Substitutions in an antibody Fv against a bacterial GST N-terminal domain-containing protein

How does an antibody grip a surface where acidic and small polar side chains sit among hydrophobic ones, and where glycines offer little but backbone? That was the problem at this site on a bacterial GST N-terminal domain-containing protein, which spanned the end of a helix and the neighbouring strands. All structures and binding effects described here were computed, not measured.

Target sequence: MSMLTLYVKTGCPYCAKVLAAVEELGLTIEEKNIADDAVAEELISLGGKRQVPYLVDSERSVAMYESDDIVDYLREHYGTNPMETEGETKPAHNGEEL

Starting Fv: VH: QVQLQESGPGLVKPSETLSLTCTVSGFSSSFFVGHWVRQAPGKGLEWLGVIIPGIMTTYNTPFTSRLTISVDTSKNQFSLKLSSVTAADTAVYYCARRDEAFVDHWGQGTLVTVSS VL: EIVLTQSPDFQSVTPKEKVTITCRASQSVKYVLHWYQQKPDQSPKLLIKHASELLSGIPSRFSGSGSGTDFTLTINSLEAEDAATYYCQQELNFRWTFGQGTKLEIK

Backbone model:
Amino acid sequence: MSMLTLYVKTGCPYCAKVLAAVEELGLTIEEKNIADDAVAEELISLGGKRQVPYLVDSERSVAMYESDDIVDYLREHYGTNPMETEGETKPAHNGEEL
Amino acid sequence: QVQLQESGPGLVKPSETLSLTCTVSGFSSSFFVGHWVRQAPGKGLEWLGVIIPGIMTTYNTPFTSRLTISVDTSKNQFSLKLSSVTAADTAVYYCARRDEAFVDHWGQGTLVTVSS
Amino acid sequence: EIVLTQSPDFQSVTPKEKVTITCRASQSVKYVLHWYQQKPDQSPKLLIKHASELLSGIPSRFSGSGSGTDFTLTINSLEAEDAATYYCQQELNFRWTFGQGTKLEIK
């Protein structure tokens, strides 16, 4: 059973960005799709917003919105190479609001 | 209407284990976010931990060696065990549930006194 | 470890006055800051979630503002029933931290 869960919506480009990083890192992640109303209710109970992607790392007790923050987190804690994060330019918002 | 009720012994001897149960009525669901909070007499609110069934259980750092939070979904209950108690653990203990609209529901609280 | 510091610790106020309570976080909690009211012998009651979102059934004289590290709860035209202790609370990564509380009394 995966210790990583990603809340997604089919066709979401920000979700695709995170899933590409997951594949690149060789990670196992459970995807929960908010097309299911019960999954959307879970997401809101956890994070307070109907917004994807949203990551939950059960092993480290960490959760976050924003695809760029999620990618940075995954690379920092699960990557094989050191990451340099200082000086990166990020968009103001990188999630799909619903 | 959703209601939460704390139950358990009101008096616990030093060095023993404090055990409380929060019973949730008015709905039936395997998914919820359940918290324990305490308040010593005349003091502020102190978070103890959270359980999210199937996802995680997390404790406030001072309590990690003494505290266990668990769930029994068949009874709509989540529970607290705090071992090796002292007089400093005397408090009103609250359970709280976060719902699907990101709103809290709190129990009325139960006083637990640690006294020899 | 996030510490929330409220100001003031205590305030005695006259009805119909505007009351401002501040909460400062030791590090950014973004918008994930909530406000609770607790009356004597009662459980805490959530008033405002995510810094500024007023919960259903809470009087419109209550409002919240801020983000990051600096947050404010405002009671516009205080009523006698508002005498209580108020707590700010952060919730990053499902962990709760409460401020030390602000007690409001009626003059």
């Amino acid at each position: 059973m995966s210790m990583l869960t990603l809340y997604v919506k089919t066709g979401c480009p920000y979700c695709a960005k995170v899933l590409a990083a997951v594949e690149e890192l060789g990670l196992t992640i459970e995807e929960k799709n908010i097309a299911d109303d019960a999954v959307a209710e879970e997401l809101i109970s956890l994070g307070g917003k109907r917004q994807v992607p949203y990551l939950v790392d059960s092993e480290r007790s960490v959760a976050m919105y924003e695809s760029d923050d999620i990618v940075d987190y995954l690379r920092e804690h699960y990557g094989t190479n050191p990451m340099e994060t200082e000086g990166e330019t990020k968009p103001a918002h990188n999630g799909e609001e619903l | 209407q959703v209601q939460l009720q704390e139950s358990g012994p009101g008096l616990v001897k030093p060095s023993e284990t404090l055990s409380l149960t929060c019973t949730v009525s008015g709905f039936s669901s395997s998914f919820f976010v359940g918290h324990w909070v305490r308040q010593a007499p005349g003091k502020g609110l102190e978070w103890l931990g959270v359980i999210i069934p199937g996802i995680m259980t997390t404790y406030n750092t001072p309590f990690t060696s003494r505290l266990t939070i668990s769930v029994d979904t068949s009874k709509n209950q989540f529970s607290l065990k705090l071992s090796s108690v002292t007089a400093a653990d005397t408090a009103v203990y609250y359970c709280a549930r976060r719902d699907e609209a990101f709103v809290d529901h709190w129990g009325q609280g139960t006083l637990v006194t640690v006294s020899s | 470890e996030i510490v929330l510091t409220q100001s003031p610790d205590f305030q005695s106020v006259t009805p119909k006055e505007k009351v401002t309570i501040t909460c400062r976080a030791s590090q950014s909690v973004k918008y994930v800051l909530h406000w609770y009211q607790q009356k004597p012998d009662q459980s805490p009651k959530l008033l405002i979630k995510h810094a500024s979102e007023l919960l259903s059934g809470i009087p419109s004289r209550f409002s919240g503002s801020g983000s990051g590290t600096d947050f404010t709860l405002t009671i516009n035209s205080l009523e006698a029933e508002d005498a209580a202790t108020y707590y700010c609370q952060q919730e990053l990564n499902f962990r709760w931290t409460f401020g030390q509380g602000t007690k409001l009394e009626i003059k």

Numbering is sequential along each chain, with no antibody scheme applied. In the starting model, VH met the target helix from Glu41 to Gly47 and reached Ser58 and Ser61, while VL touched target Leu46, Gly48, Val62 and Ala63. Each variant was compared with the baseline, the best design up to that point.

VL V32S replaced a CDR-L1 valine that had no consistent contact with the target. With this substitution, predicted binding improved, and the variant became the baseline. The serine made no lasting contact either, but VH Arg98 now lay against target Ser45 and hydrogen bonded to its backbone, while VH Val33 lost touch with that residue. The benefit was probably indirect, through a change in how the loops settled.

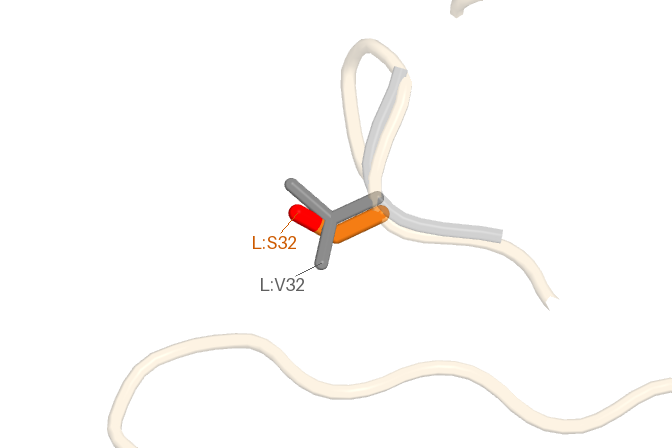
VL V32S is shown with the old side chain gray and the new one orange; target residues, blue in close-ups, are too distant to appear here. In every panel, a dashed line is a polar contact in that particular model; a bond that most other predictions lack is treated as absent in the text.

VH D99E lengthened a CDR-H3 aspartate whose backbone hydrogen bonded to target Ser45. It was worth a look, because one extra methylene severely impaired predicted binding. The complex could not be modelled reliably, so there were no new contacts to explain the loss. The loop may have needed the shorter side chain to keep its shape.

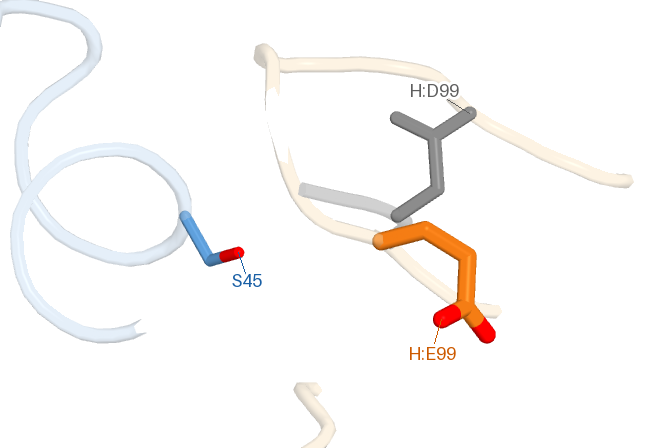
VH D99E is shown beside target Ser45.

VH F102Y was paired with VL N93I. The CDR-H3 phenylalanine had covered target Ser45, Gly47 and Gly48, and the CDR-L3 asparagine had touched target Val62 and hydrogen bonded to the Ala63 backbone. For this variant, the interface was predicted to bind far worse. VH Tyr102 kept the same neighbours, whereas VL Ile93 only grazed target Ser61 and Ala63. Losing the amide's hydrogen bond seemed the likelier cause, although neither substitution was tested alone.

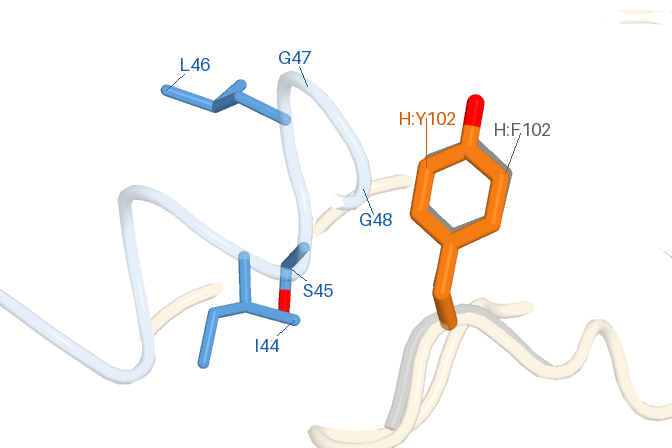
VH F102Y is shown with target Ile44 through Gly48.

VH E100D and VL F94W shortened a CDR-H3 glutamate resting on target Glu41 and enlarged a CDR-L3 ring lying against target Leu46 and Ala63. Against the baseline, the variant's computed binding was judged much worse. No dependable binding geometry emerged. The indole may have been too bulky, or the aspartate too short, but the effects could not be separated.

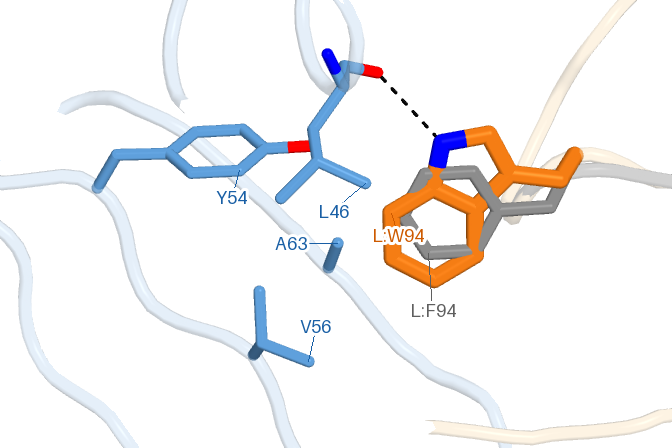
VL F94W is shown with target Leu46, Tyr54, Val56 and Ala63.

VH F31I came together with VH R98Y. Phe31, in CDR-H1, had lain across target Glu42, Ser45 and Leu46, while Arg98, in CDR-H3, had held the target Ser45 backbone. Where both substitutions were made, predicted affinity fell sharply, and the placement of the Fv became uncertain. Disturbing two contacts with the same helix at once plausibly left it too little to hold.

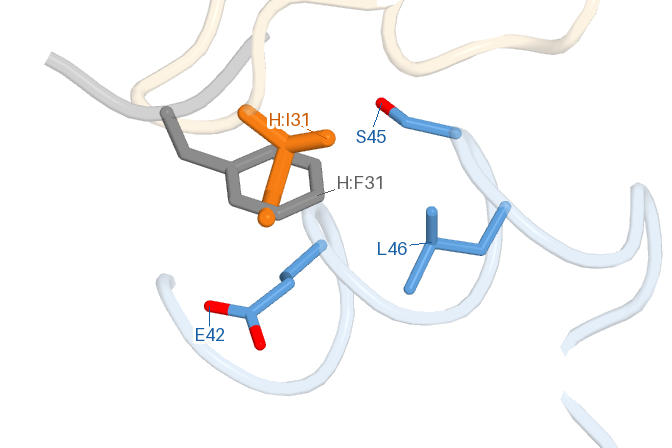
VH F31I is shown with target Glu42, Ser45 and Leu46.

VL N93F and VL F94Y changed the adjacent CDR-L3 residues that between them contacted target Leu46, Val62 and Ala63. If these were introduced, the prediction ran, binding would weaken greatly. The model gave no trustworthy arrangement of the complex. A phenylalanine side chain cannot replace the asparagine's hydrogen bond, and tyrosine adds a hydroxyl near nonpolar groups, so either could have contributed.

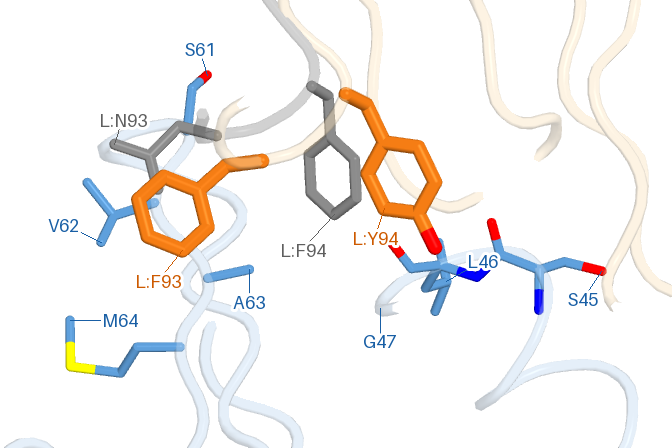
VL N93F and F94Y are laid onto the earlier design's pose, near target residues including Leu46, Val62 and Ala63.

VH I55S altered a CDR-H2 isoleucine that hydrogen bonded through its backbone to target Ser58. With serine there, predicted binding weakened. The backbone bond survived and the serine added its own hydrogen bond to Ser58, so the contacts did not explain the result. Perhaps the new bond did not repay the cost of shedding water, or isoleucine supported the loop better.

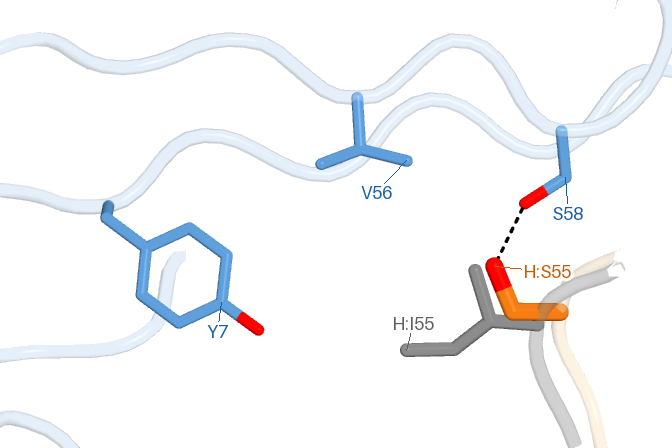
VH I55S is shown with target Tyr7, Val56 and Ser58.

VH E100S and VL V29S replaced the glutamate next to target Glu41 and a CDR-L1 valine with no regular target partner. The pair deserved attention because it strongly impaired modelled binding. VH Ser100 still touched Glu41 and gained a backbone hydrogen bond to target Ser45, but VH Arg98 and VH Phe102 both let go of that serine. Either substitution might have unsettled CDR-H3.

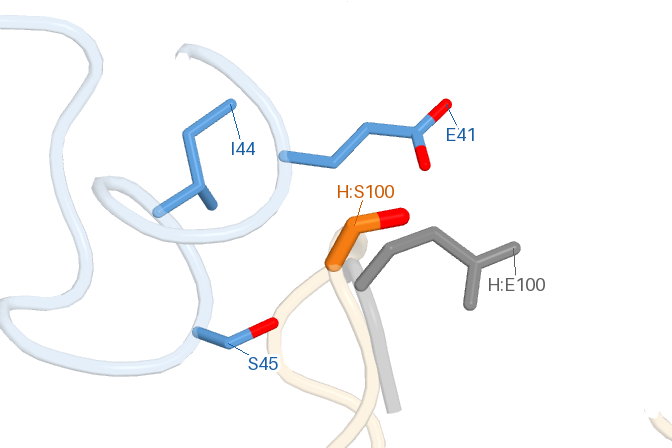
VH E100S is shown with target Glu41, Ile44 and Ser45.

VH F31N put a small amide in place of the ring spanning target Glu42, Ser45 and Leu46. The resulting interface was expected to bind far worse. Asn31 retained only Glu42, and the Fv shifted, bringing VH Ile55 against target Leu46 while VH Asp99 and VH Glu100 lost their helix contacts. The ring's broad nonpolar face had probably helped keep the Fv in register.

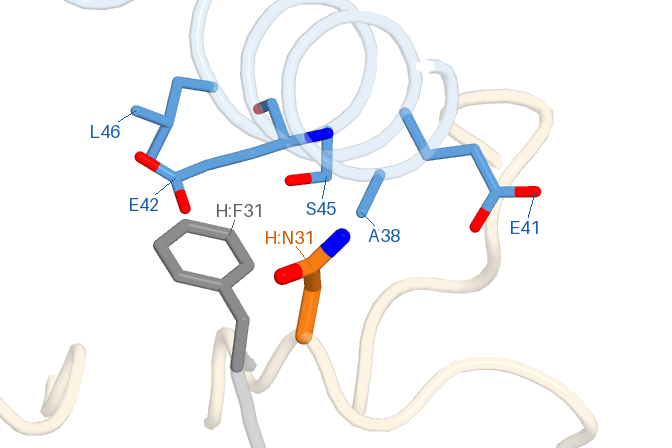
VH F31N is shown with target Ala38, Glu41, Glu42, Ser45 and Leu46.

VH M56Q and VL F94V changed a CDR-H2 methionine lying on target Ser61 and the phenylalanine against target Leu46 and Ala63. Compared with the baseline, which still carried only VL V32S, computed binding was much poorer. The Fv docked differently, with VH Gln56 lacking a stable partner and VL Val94 touching target Gly11. Giving up hydrophobic surface at both positions may have undermined the original fit.

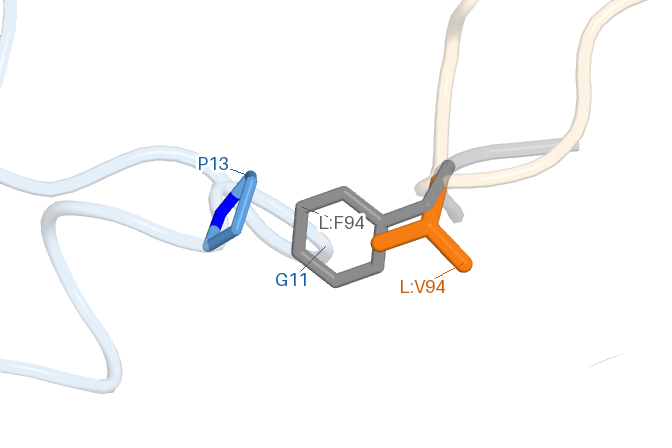
VL F94V is shown near target Gly11 and Pro13, with the old binder laid onto the new pose.

VL H50Y replaced a CDR-L2 histidine that only brushed target Gly48. Where this substitution was made, predicted affinity climbed, and it was carried into the baseline. Tyr50 lay over target Gly47, Gly48 and Lys49 and hydrogen bonded to the Gly47 backbone. Glycines leave the main chain exposed, which likely suited a larger, less polar ring.

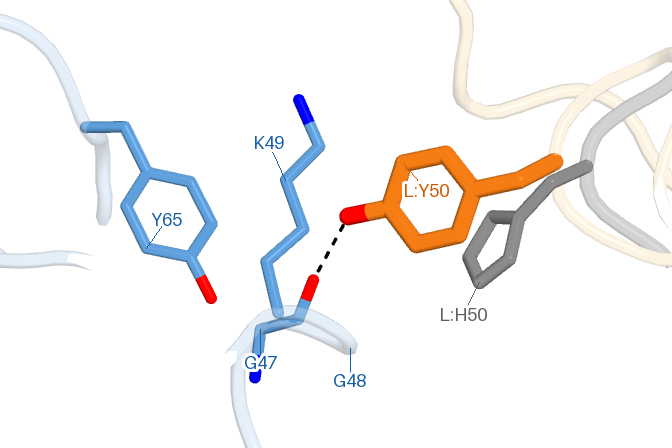
VL H50Y is shown with target Gly47, Gly48, Lys49 and Tyr65.

VH R98Y, now on its own, removed the arginine that leaned on target Ser45 and bonded to its backbone. If tyrosine went in here, binding was expected to weaken drastically. Tyr98 hardly reached Ser45, VH Phe31 lost it as well, and the CDR-H2 hydrogen bonds to target Ser58 and Ser61 disappeared. A new bond from VL Lys49 to the target Gly48 backbone did not compensate. A rigid ring presumably could not place a donor where the long, flexible arginine had.

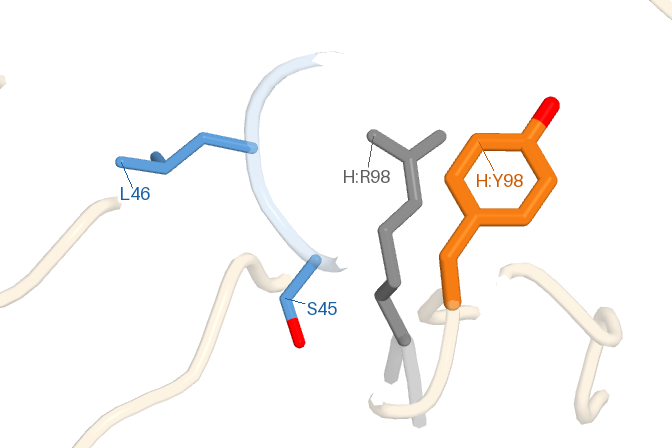
VH R98Y is shown with target Ser45 and Leu46.

VH T58V and VL Y50F each removed a hydroxyl. The CDR-H2 threonine had hydrogen bonded to target Ser61, and the tyrosine to the target Gly47 backbone. With both substitutions, predicted binding improved, and both joined the baseline. VH Val58 merely skimmed Ser61, VL Phe50 rested on target Gly48, and VH Phe102 gained contact with target Leu46. Better nonpolar packing and a lower cost of shedding water may have outweighed the lost bonds, though neither substitution could be credited alone.

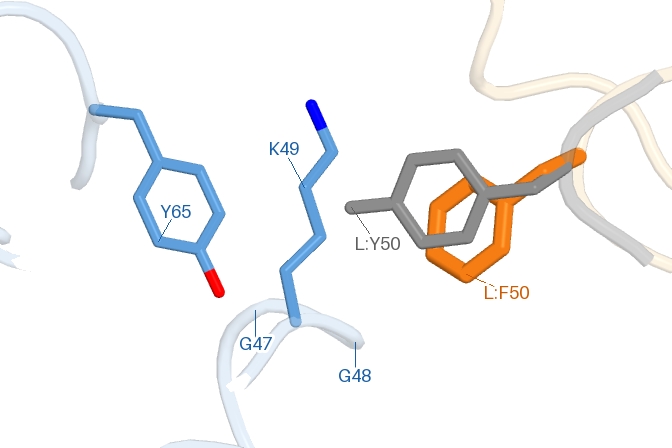
VL Y50F is shown with target Gly47, Gly48, Lys49 and Tyr65.

VH R98A cut the side chain holding target Ser45 down to a methyl group. This was informative, because it greatly impaired predicted binding. Ala98 scarcely touched Ser45, VH Ile55 lost its bond to target Ser58, and VH Phe102 left target Leu46, although VH Met56 gained contact with Ser58. Since both tyrosine and alanine fared badly, arginine's combination of reach and hydrogen bonding probably mattered more than size alone.

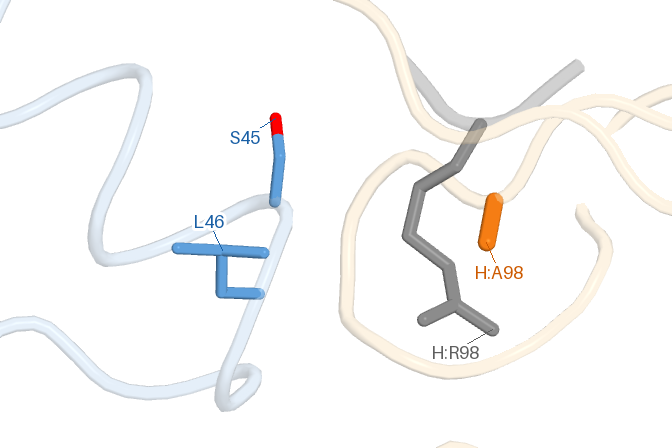
VH R98A is shown with target Ser45 and Leu46.

VH F31L exchanged the ring on target Glu42, Ser45 and Leu46 for an aliphatic side chain. For this variant, the interface was predicted to bind worse. Leu31 kept Glu42 and Leu46 but missed Ser45. The penalty was milder than that of asparagine on an earlier baseline, suggesting that hydrophobicity did part of the job and the ring's breadth did the rest.

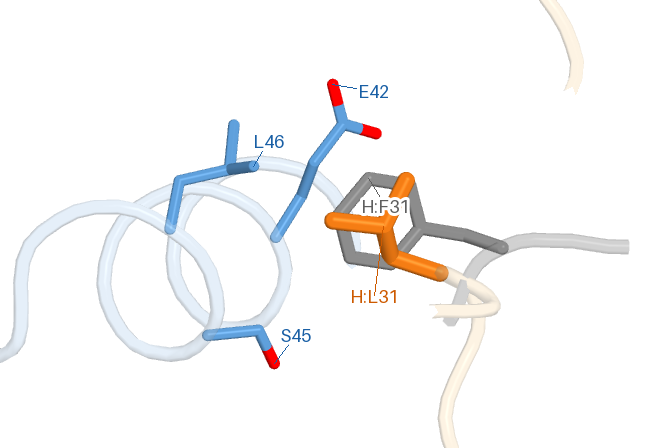
VH F31L is shown with target Glu42, Ser45 and Leu46.

The best design overall carried VH T58V, VL V32S and VL H50F, the last by way of tyrosine. It was predicted to bind far better than the start, and its interface was modelled with confidence.

Final Fv: VH: QVQLQESGPGLVKPSETLSLTCTVSGFSSSFFVGHWVRQAPGKGLEWLGVIIPGIMTVYNTPFTSRLTISVDTSKNQFSLKLSSVTAADTAVYYCARRDEAFVDHWGQGTLVTVSS VL: EIVLTQSPDFQSVTPKEKVTITCRASQSVKYSLHWYQQKPDQSPKLLIKFASELLSGIPSRFSGSGSGTDFTLTINSLEAEDAATYYCQQELNFRWTFGQGTKLEIK

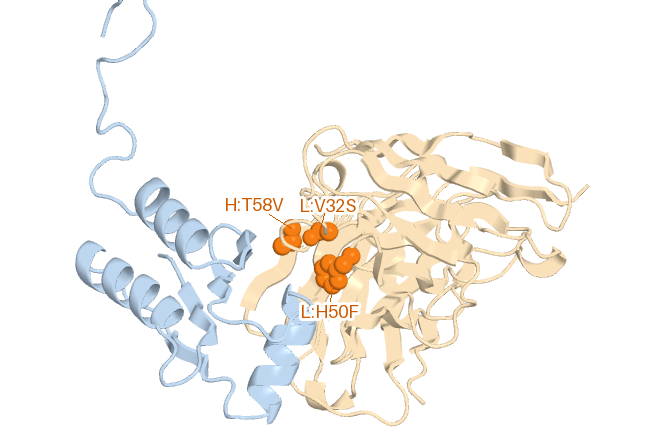
The final complex is shown with the target pale blue, the binder pale orange and the side chains that differ from the start as orange spheres.

The predictions favored a binder built around target Ser45, Leu46 and the glycines after them. On VH, that meant a broad aromatic ring at Phe31, a long hydrogen bond donor at Arg98 and the short acid at Asp99, with isoleucine preferred to serine at position 55. On VL, they favored a six-membered ring at position 50 over target Gly48, and serine over valine at position 32. VL Phe50 with VH Val58 outranked the hydroxyl-bearing pair.

VH Met56, Glu100 and Phe102, together with VL Asn93 and Phe94, completed the interface. They were changed only in paired substitutions, so the case for keeping each was less direct, but the models suggested an amide facing the target Ala63 backbone and phenyl rings beside target Leu46. The predictions argued against shrinking the VH Phe31 ring, replacing VH Arg98, lengthening VH Asp99, or assuming that an extra hydrogen bond would make a better design.